The target was a PP2C family protein-serine/threonine phosphatase from Pseudomonadota.

Target sequence: MATERIRECLVQWLNGDGRDAPTGELRHAMEVCVDSANRAIYEASHANAQYAGMGTTLVVAAFRQDRLVLGHIGDSRCYRLRDGALQQITRDHSWLQEQIDAGLLTPEAAAVSGFRNLVTRAMGVEPTAALEVNEFQVQ

Starting minibinder sequence: MIFIIFPKKGDVIILEVEKSENEVDVFKGNKKLFILPYDEEDEEELLKKVIEKVKKIFPNKESFIII

Co-folded model of the target and the binder:
Amino acid sequence: MATERIRECLVQWLNGDGRDAPTGELRHAMEVCVDSANRAIYEASHANAQYAGMGTTLVVAAFRQDRLVLGHIGDSRCYRLRDGALQQITRDHSWLQEQIDAGLLTPEAAAVSGFRNLVTRAMGVEPTAALEVNEFQVQ
Amino acid sequence: MIFIIFPKKGDVIILEVEKSENEVDVFKGNKKLFILPYDEEDEEELLKKVIEKVKKIFPNKESFIII
């Protein structure tokens, strides 16, 4: 349901106003489509207690020319291998990653820690999505 | 997990990695390319093995997205 909603929203944009739009507009369209799906999940979870508190991760990748526009929520990962170099192009939305980003843990210490690595962003948990959108060269 | 790709026609190869308890399945689109019958918990070591096999299958390709 949410996958199909986002796909249809972006396809409609790409076939219409977005056909020749620059990548910055694609980023915005992705944010709009994801936020719409996030709100639908959020509202469904409040209408049915069985779904309360449930969330999911998201990775949305859209290619335009030699660029990748990547939106993500949560701790699911995407990597780019380009010219022999491997790079994680998502950034985990997780408690341990937040400690690393703040300089409170090294990646090595986090890997051997006993701390639970709670996901800090998820689809459908809050009324607005906290989508992280970045652009990468892929050719 | 919700995963969506809008690939253009082009040179970028997009691979999906599905990990289960005892194996990793690697797909291109709906086509399963290979399985690694593998009991690996270290994601970095798993990725190295996936990449080694991918480079053998696509020796002339230099750009991949792996999910």
């Amino acid at each position: 349901m949410a996958t199909e909603r986002i796909r249809e929203c972006l396809v409609q944009w790409l076939n219409g106003d977005g056909r020749d739009a620059p990548t910055g507009e694609l980023r915005h369209a992705m944010e709009v489509c994801v936020d719409s799906a996030n709100r639908a999940i959020y509202e469904a979870s409040h209408a049915n207690a069985q779904y309360a508190g449930m969330g999911t991760t998201l990775v949305v990748a859209a290619f335009r020319q030699d660029r990748l526009v990547l939106g993500h929520i949560g701790d699911s990962r995407c990597y780019r291998l380009r010219d022999g170099a491997l790079q994680q192009i998502t950034r985990d939305h997780s408690w341990l990653q937040e400690q690393i980003d703040a300089g409170l843990l090294t990646p090595e210490a986090a890997a051997v820690s006993g701390f639970r690595n709670l996901v800090t962003r998820a689809m459908g948990v809050e009324p607005t999505a906290a989508l992280e959108v970045n652009e990468f060269q892929v050719q | 997990m919700i995963f969506i790709i809008f690939p253009k026609k082009g040179d970028v190869i997009i691979l999906e990695v599905e990990k289960s308890e005892n194996e990793v399945d690697v797909f291109k689109g709906n086509k399963k390319l290979f399985i690694l019958p593998y009991d690996e918990e270290d994601e970095e070591e798993l990725l190295k093995k996936v990449i080694e096999k991918v480079k053998k299958i696509f020796p002339n390709k230099e750009s991949f997205i792996i999910i």

All structures and binding effects described here were computed, and only experiments could confirm them.

## Candidate 1

I4Y+L47Y ranked lower than the starting design. Binder Ile4, in the first strand, had packed against target Thr3, Ile6, Arg7 and Val60, while binder Leu47, in the helix, lay against target Tyr79 and Leu86. With both tyrosines, no reliable bound arrangement emerged. The larger rings may have crowded these sites, although neither change was isolated.

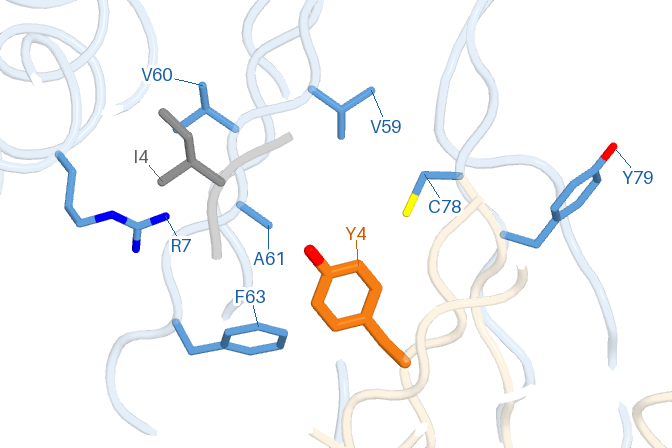
I4Y laid onto the earlier pose near target Arg7, Val60 and Ala61, with the old side chain gray, the new one orange and target residues blue. In every panel, a dashed line is a polar contact in that particular model; the discussion ignores those that don't recur across predictions.

## Candidate 2

K8F+K55R was predicted to bind worse than the starting design. Binder loop residue Lys8 had rested on target Phe63, and helix residue Lys55 had grazed target Leu81 and Gly84. Neither replacement held a consistent contact. The binder shifted, and its Met1 lost a hydrogen bond to target Thr56, so the added aromatic ring found no partner while existing contacts disappeared.

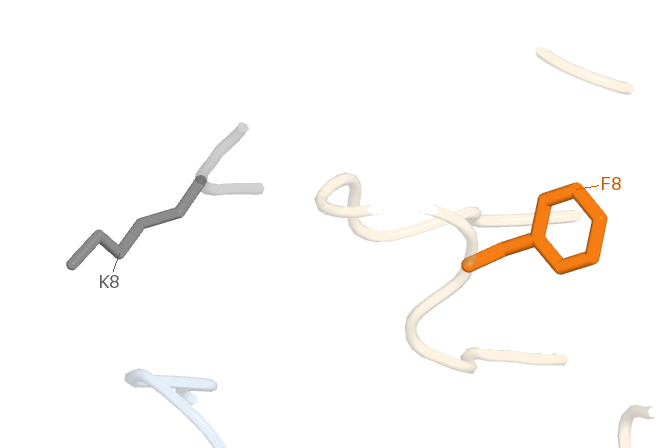
K8F with the old binder laid onto the new pose and no target residue close enough to be drawn.

## Candidate 3

With I4W+P7E, the design ranked lower than the starting sequence. Binder Glu7 improved on proline's marginal contact, forming a backbone hydrogen bond with target Phe63 and a salt bridge with target Arg64. Binder Trp4, however, touched only target Ala61, giving up isoleucine's broad packing and its backbone bonds to target Val59 and Ala61. The disrupted strand pairing plausibly outweighed the gains in the loop.

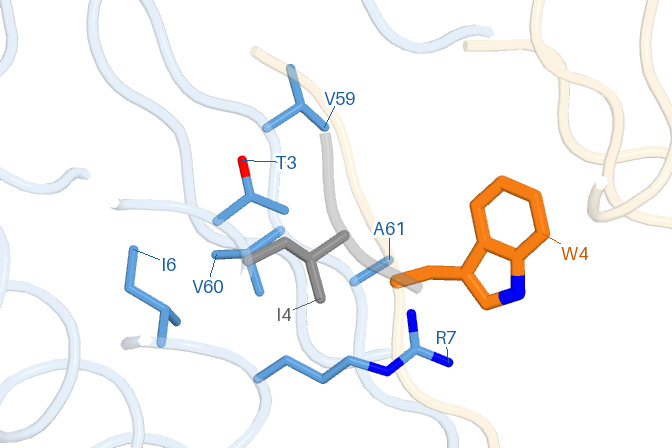
I4W near target Thr3, Ile6, Arg7, Val60 and Ala61.

## Candidate 4

F6L+E44I ranked higher than the starting design and became the current lead. Binder Leu6 kept phenylalanine's packing on target Leu10 and Ala62 and its backbone bond to Ala61, but no longer reached target Arg7 or Val11. In the binder helix, Ile44 brushed target Tyr79, and neighbouring Glu43 gained packing on that ring. A more hydrophobic surface beside Tyr79 may have helped, but the two contributions could not be separated.

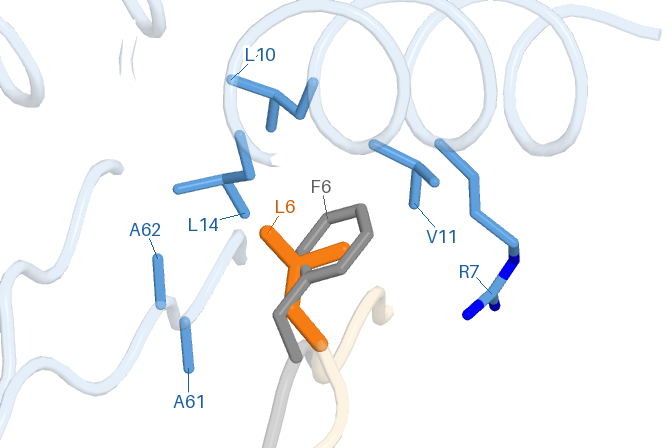
F6L near target Arg7, Leu10, Val11 and Ala62.

## Candidate 5

L47I+F64A was predicted to bind far worse than the current lead. Binder Ile47 retained leucine's contacts with target Tyr79 and Leu86. In the binder's last strand, Phe64 had both packed against target Leu81 and paired with its backbone, whereas Ala64 only skimmed target Tyr79. Contacts at the binder's N-terminus were also lost. Removing the large hydrophobic side chain seemed the likelier cause.

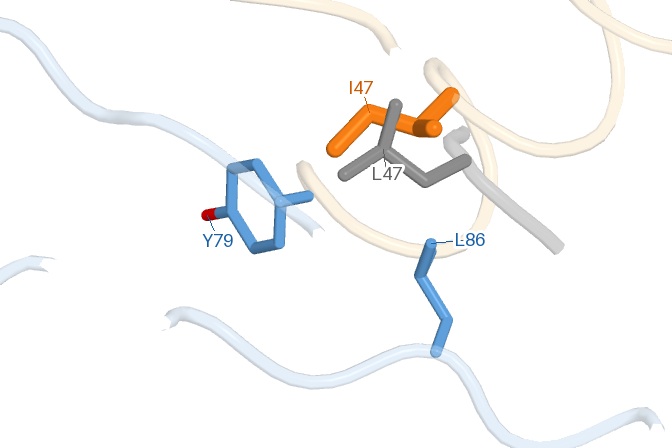
L47I beside target Tyr79 and Leu86.

## Candidate 6

The pair L6V+F64K ranked far lower than the current lead. No dependable complex was predicted to replace the packing of binder Leu6 on target Leu10 and Ala62, or of binder Phe64 on target Leu81. Valine shortened one hydrophobic side chain and lysine put a charge in place of the other. As with alanine, losing the ring at position 64 may have been costly.

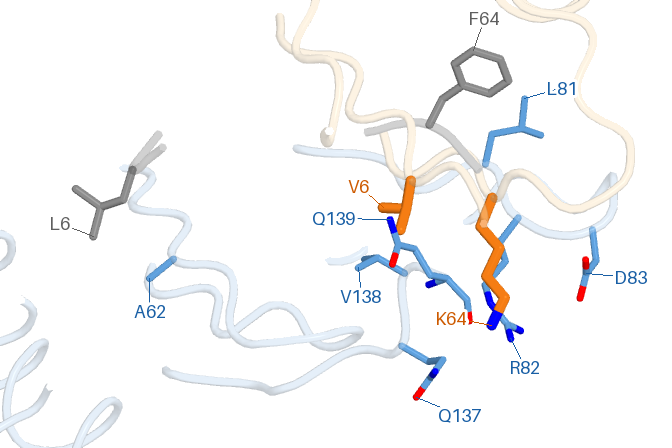
L6V+F64K laid onto the earlier pose near target Ala62, Leu81, Arg82 and Val138.

## Candidate 7

For K55A+E62R, predicted binding was far worse than for the current lead. Binder Glu62, in the loop before the last strand, had made a backbone bond with target Asp83 despite their like charges, and binder Lys55 had only light contacts. Arginine might have been expected to complement Asp83, yet the candidate had no well-defined pose. The earlier contacts did not explain so large a decline.

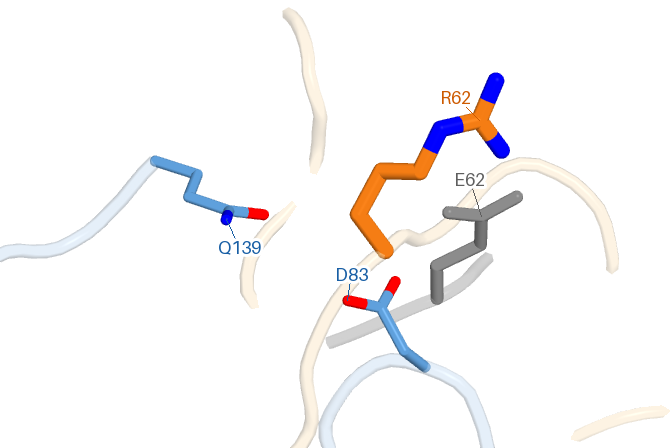
E62R near target Asp83 and Gln139.

## Candidate 8

G10Y+S63V ranked far higher and replaced the current lead. Binder Ser63 had hydrogen-bonded to the backbone of target Val138. In a shifted pose, binder Val63 instead paired with the backbone of target Leu81, a role previously held by binder Phe64. Binder Lys55 gained packing on target Leu81 and a hydrogen bond to the backbone of target Gly84.

Valine favors extended strands and may have stabilized this new register. Binder Tyr10, like the glycine before it, made no persistent target contact, although an indirect contribution remained possible. Both changes were carried forward.

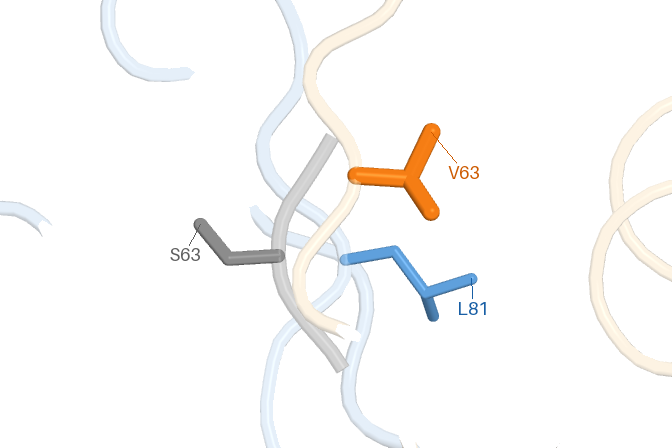
S63V beside target Leu81, with the old binder laid onto the new pose.

## Candidate 9

E62F+I65W fell far lower in the ranking than the current lead. In the lead's new pose, binder Glu62 formed a salt bridge with target Arg82 and a hydrogen bond to the backbone of target Gln139, while binder Ile65 paired with target Tyr79. The double aromatic candidate could not be placed with confidence. Phenylalanine removed the complementary charge, and tryptophan may have been too bulky for its strand position.

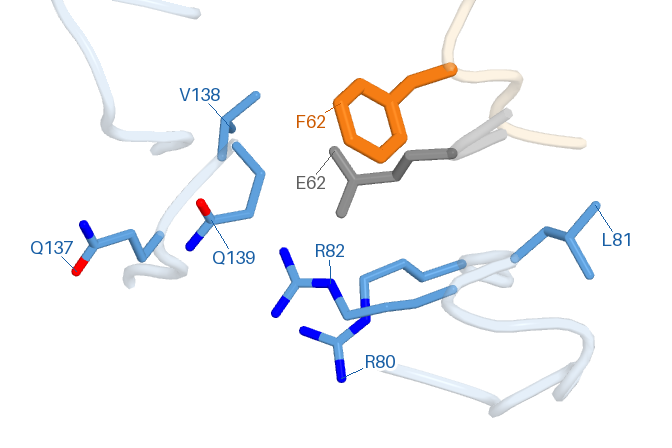
E62F near target Arg80, Arg82, Val138 and Gln139.

## Candidate 10

L6K+I67F was predicted to bind better and was adopted as the current lead. Binder Phe67 preserved isoleucine's backbone bond with target Arg77 and its packing on target Tyr79, now as a contact between aromatic rings. Binder Lys6 lay against target Phe63, relinquishing leucine's contact with target Leu10 and its backbone bonds to Ala61 and Phe63.

Binder Ile5 made those bonds in the resulting design, suggesting that the first strand had slipped by one residue. Either this adjustment or the new ring could have accounted for the gain.

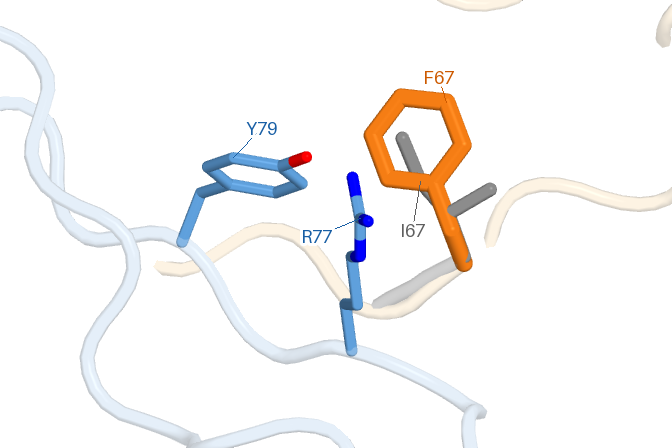
I67F beside target Arg77 and Tyr79.

## Candidate 11

I5V+E62I ranked lower than the current lead. Binder Val5 kept the backbone pairing but packed on target Leu10 instead of Ala62. Binder Ile62 contacted target Arg82, Val138 and Gln139 without glutamate's salt bridge or hydrogen bond, and binder Phe3 lost its packing on target Arg7. Hydrophobic contact at position 62 may have been a poor substitute for charge pairing.

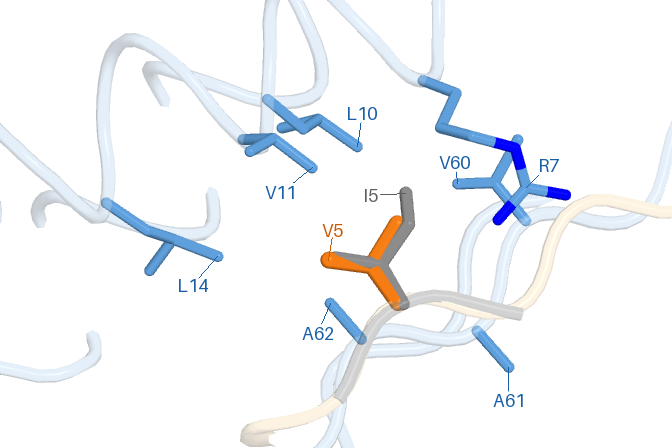
I5V near target Leu10, Ala61 and Ala62.

## Candidate 12

I2V+K61R ranked about level with the current lead, which was retained. Binder position 2 remained at the fringe of target Arg7 and Val59, and binder position 61 stayed in slight contact with target Leu81. Both changes were conservative and peripheral, consistent with their small combined effect.

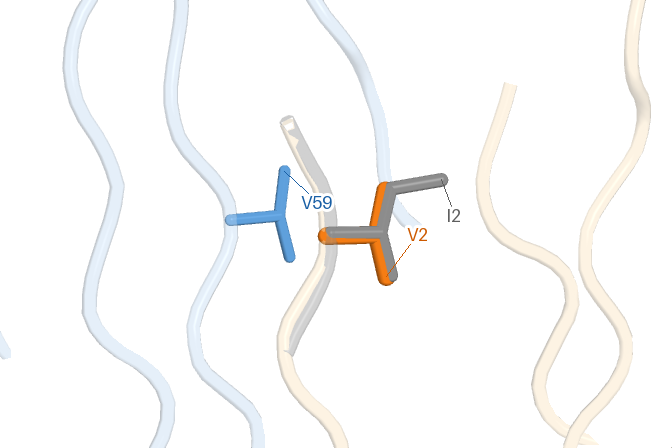
I2V beside target Val59.

## Candidate 13

Binding was predicted to be worse with K6R+Y10F than with the current lead. Binder Arg6 packed on target Phe63 much as lysine had. Binder Tyr10 had by now settled against target Phe63, Arg64 and Gln65, hydrogen-bonding to the Gln65 backbone. Phenylalanine lost that bond and the Arg64 contact, which suggested a useful role for the tyrosine hydroxyl.

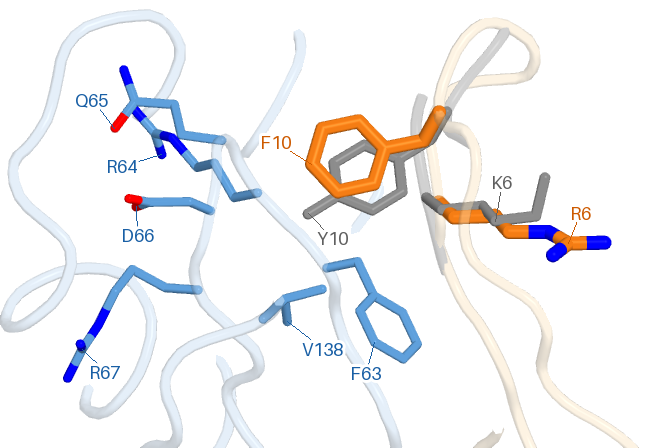
Y10F+K6R near target Phe63, Arg64 and Gln65.

## Candidate 14

Y10G+L47I also ranked lower than the current lead. Restoring glycine at binder position 10 removed all of its contacts with target Phe63, Arg64 and Gln65. Binder Ile47 kept target Tyr79 but lost Leu86, and binder Phe3 came away from target Thr3 and Leu58. With packing reduced in several places, the decline could not be assigned to one change.

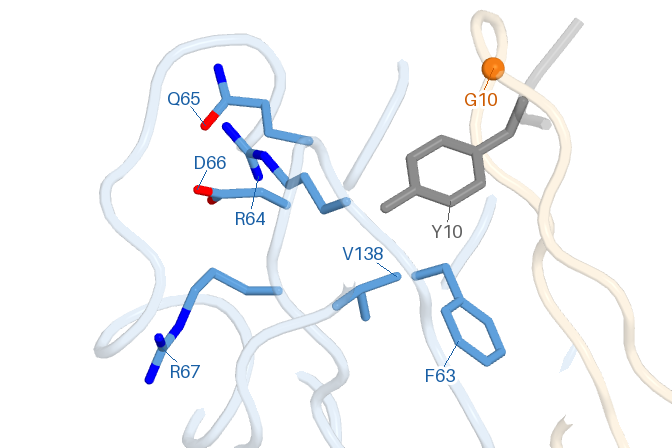
Y10G near target Phe63, Arg64 and Gln65.

## Candidate 15

Relative to the current lead, I2A+I66L was predicted to bind worse. Binder Ala2 remained marginal, near target Thr3 and Val59, and binder Leu66 packed on target Val59 and Cys78 just as isoleucine had. The contacts offered little explanation. Both changes removed a β-branched residue from a strand, which may have made the paired conformation less favorable.

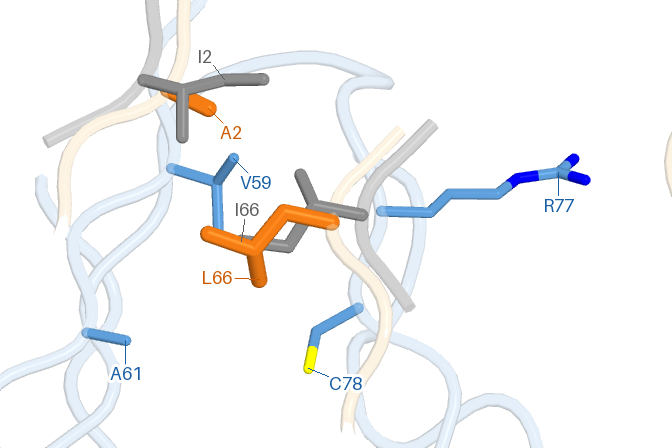
I66L+I2A near target Val59, Ala61 and Cys78.

## Candidate 16

The I4D+Y10A candidate ranked lower than the current lead. Binder Asp4 lost the backbone hydrogen bond that Ile4 made to target Arg7, and Ala10 was too short to maintain tyrosine's loop contacts. Binder Met1 lost its pairing with target Thr57, while binder Lys6 approached the like charge of target Arg64. Aspartate's low strand preference may have compounded the loss of the ring.

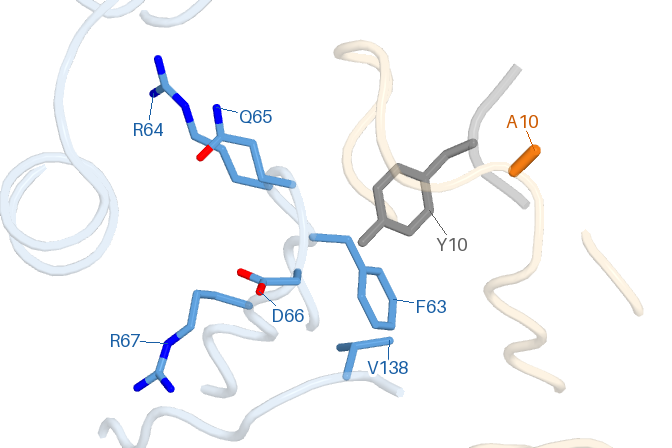
Y10A near target Phe63, Arg64 and Gln65.

## Candidate 17

I4L+Y10F gave worse predicted binding than the current lead. Binder Leu4 only grazed target Ala61 and lacked the bond to target Arg7, and binder Met1 again lost its pairing with target Thr57. Binder Phe10 packed on target Gln65 and Asp66, away from Phe63 and without a hydrogen bond. Keeping hydrophobic character at both positions was apparently insufficient.

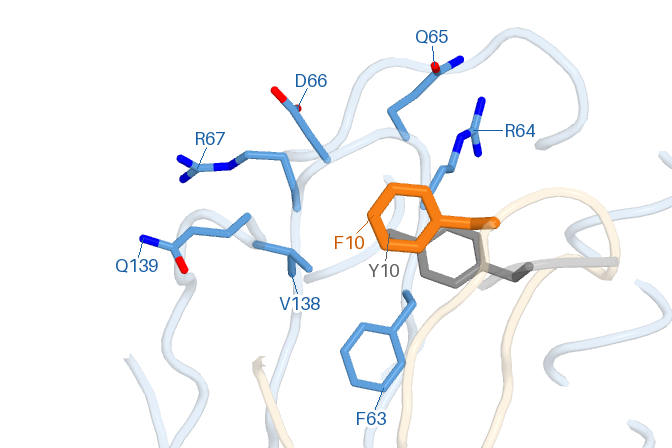
Y10F near target Phe63, Gln65 and Asp66.

## Candidate 18

I5L+E62Y ranked far lower than the current lead. Binder Leu5 kept its backbone bonds and additionally reached target Leu14. Binder Tyr62 packed on target Arg80, Arg82, Val138 and Gln139 and hydrogen-bonded to Arg82 and the Gln137 backbone, but the salt bridge was gone. Binder Phe3 lost target Leu58, and binder Ile4 lost its bond to target Arg7. The added contacts may not have offset these losses.

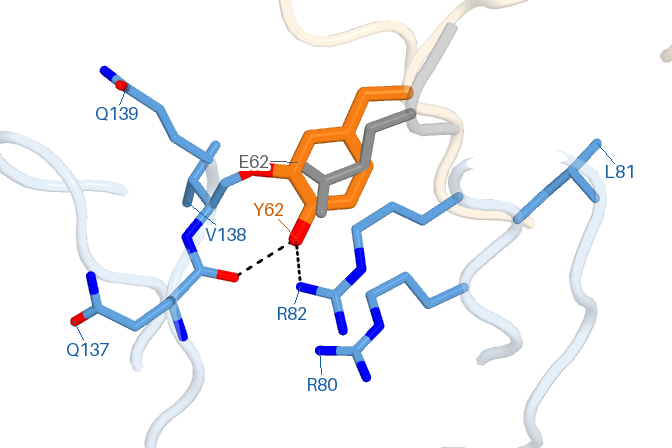
E62Y near target Arg80, Arg82, Gln137 and Gln139.

## Final design and target preferences

Candidate 10 was the best design overall. It carried G10Y+S63V, L6K+I67F and E44I, with Lys6 superseding the earlier F6L. It ranked far higher than the starting design and had a confidently predicted interface.

Final sequence: MIFIIKPKKYDVIILEVEKSENEVDVFKGNKKLFILPYDEEDEIELLKKVIEKVKKIFPNKEVFIIF

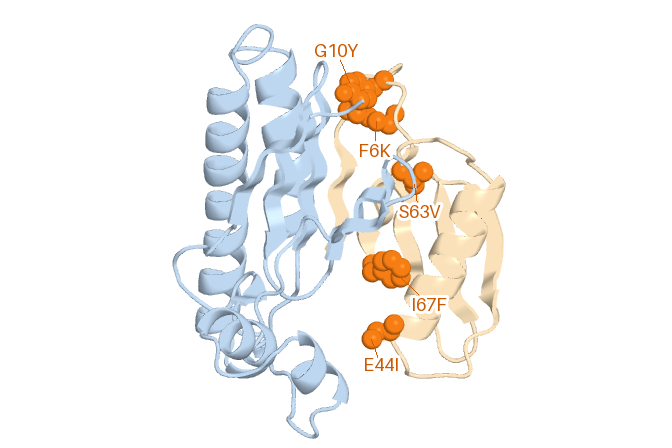
The whole final complex, with the target pale blue, the binder pale orange and side chains that differ from the start as orange spheres.

The predictions favored a binder that paired with two target strands. Binder Met1, Phe3 and Ile5 followed the backbone from target Thr57 to Phe63, while binder Val63, Ile65 and Phe67 paired with target Leu81, Tyr79 and Arg77. Strand-forming hydrophobic residues suited these segments, including isoleucine at binder positions 4, 5 and 66.

Large hydrophobic side chains anchored the strands: binder Phe3 against target Ile6, Arg7, Leu58 and Val60, and binder Phe64 among target Phe63, Leu68, Cys78 and Ile89. Binder Leu47 and Phe67 covered target Tyr79. At the edges, the predictions favored Tyr10 for packing and hydrogen bonding near target Gln65, Glu62 for its charge opposite target Arg82, and Lys55 for reaching target Gly84.

Because changes came in pairs, these preferences remained inferences. The predictions argued against replacing binder Ile4, Tyr10 or Glu62, against a small or charged residue at binder position 64, and against adding bulk at the expense of backbone pairing.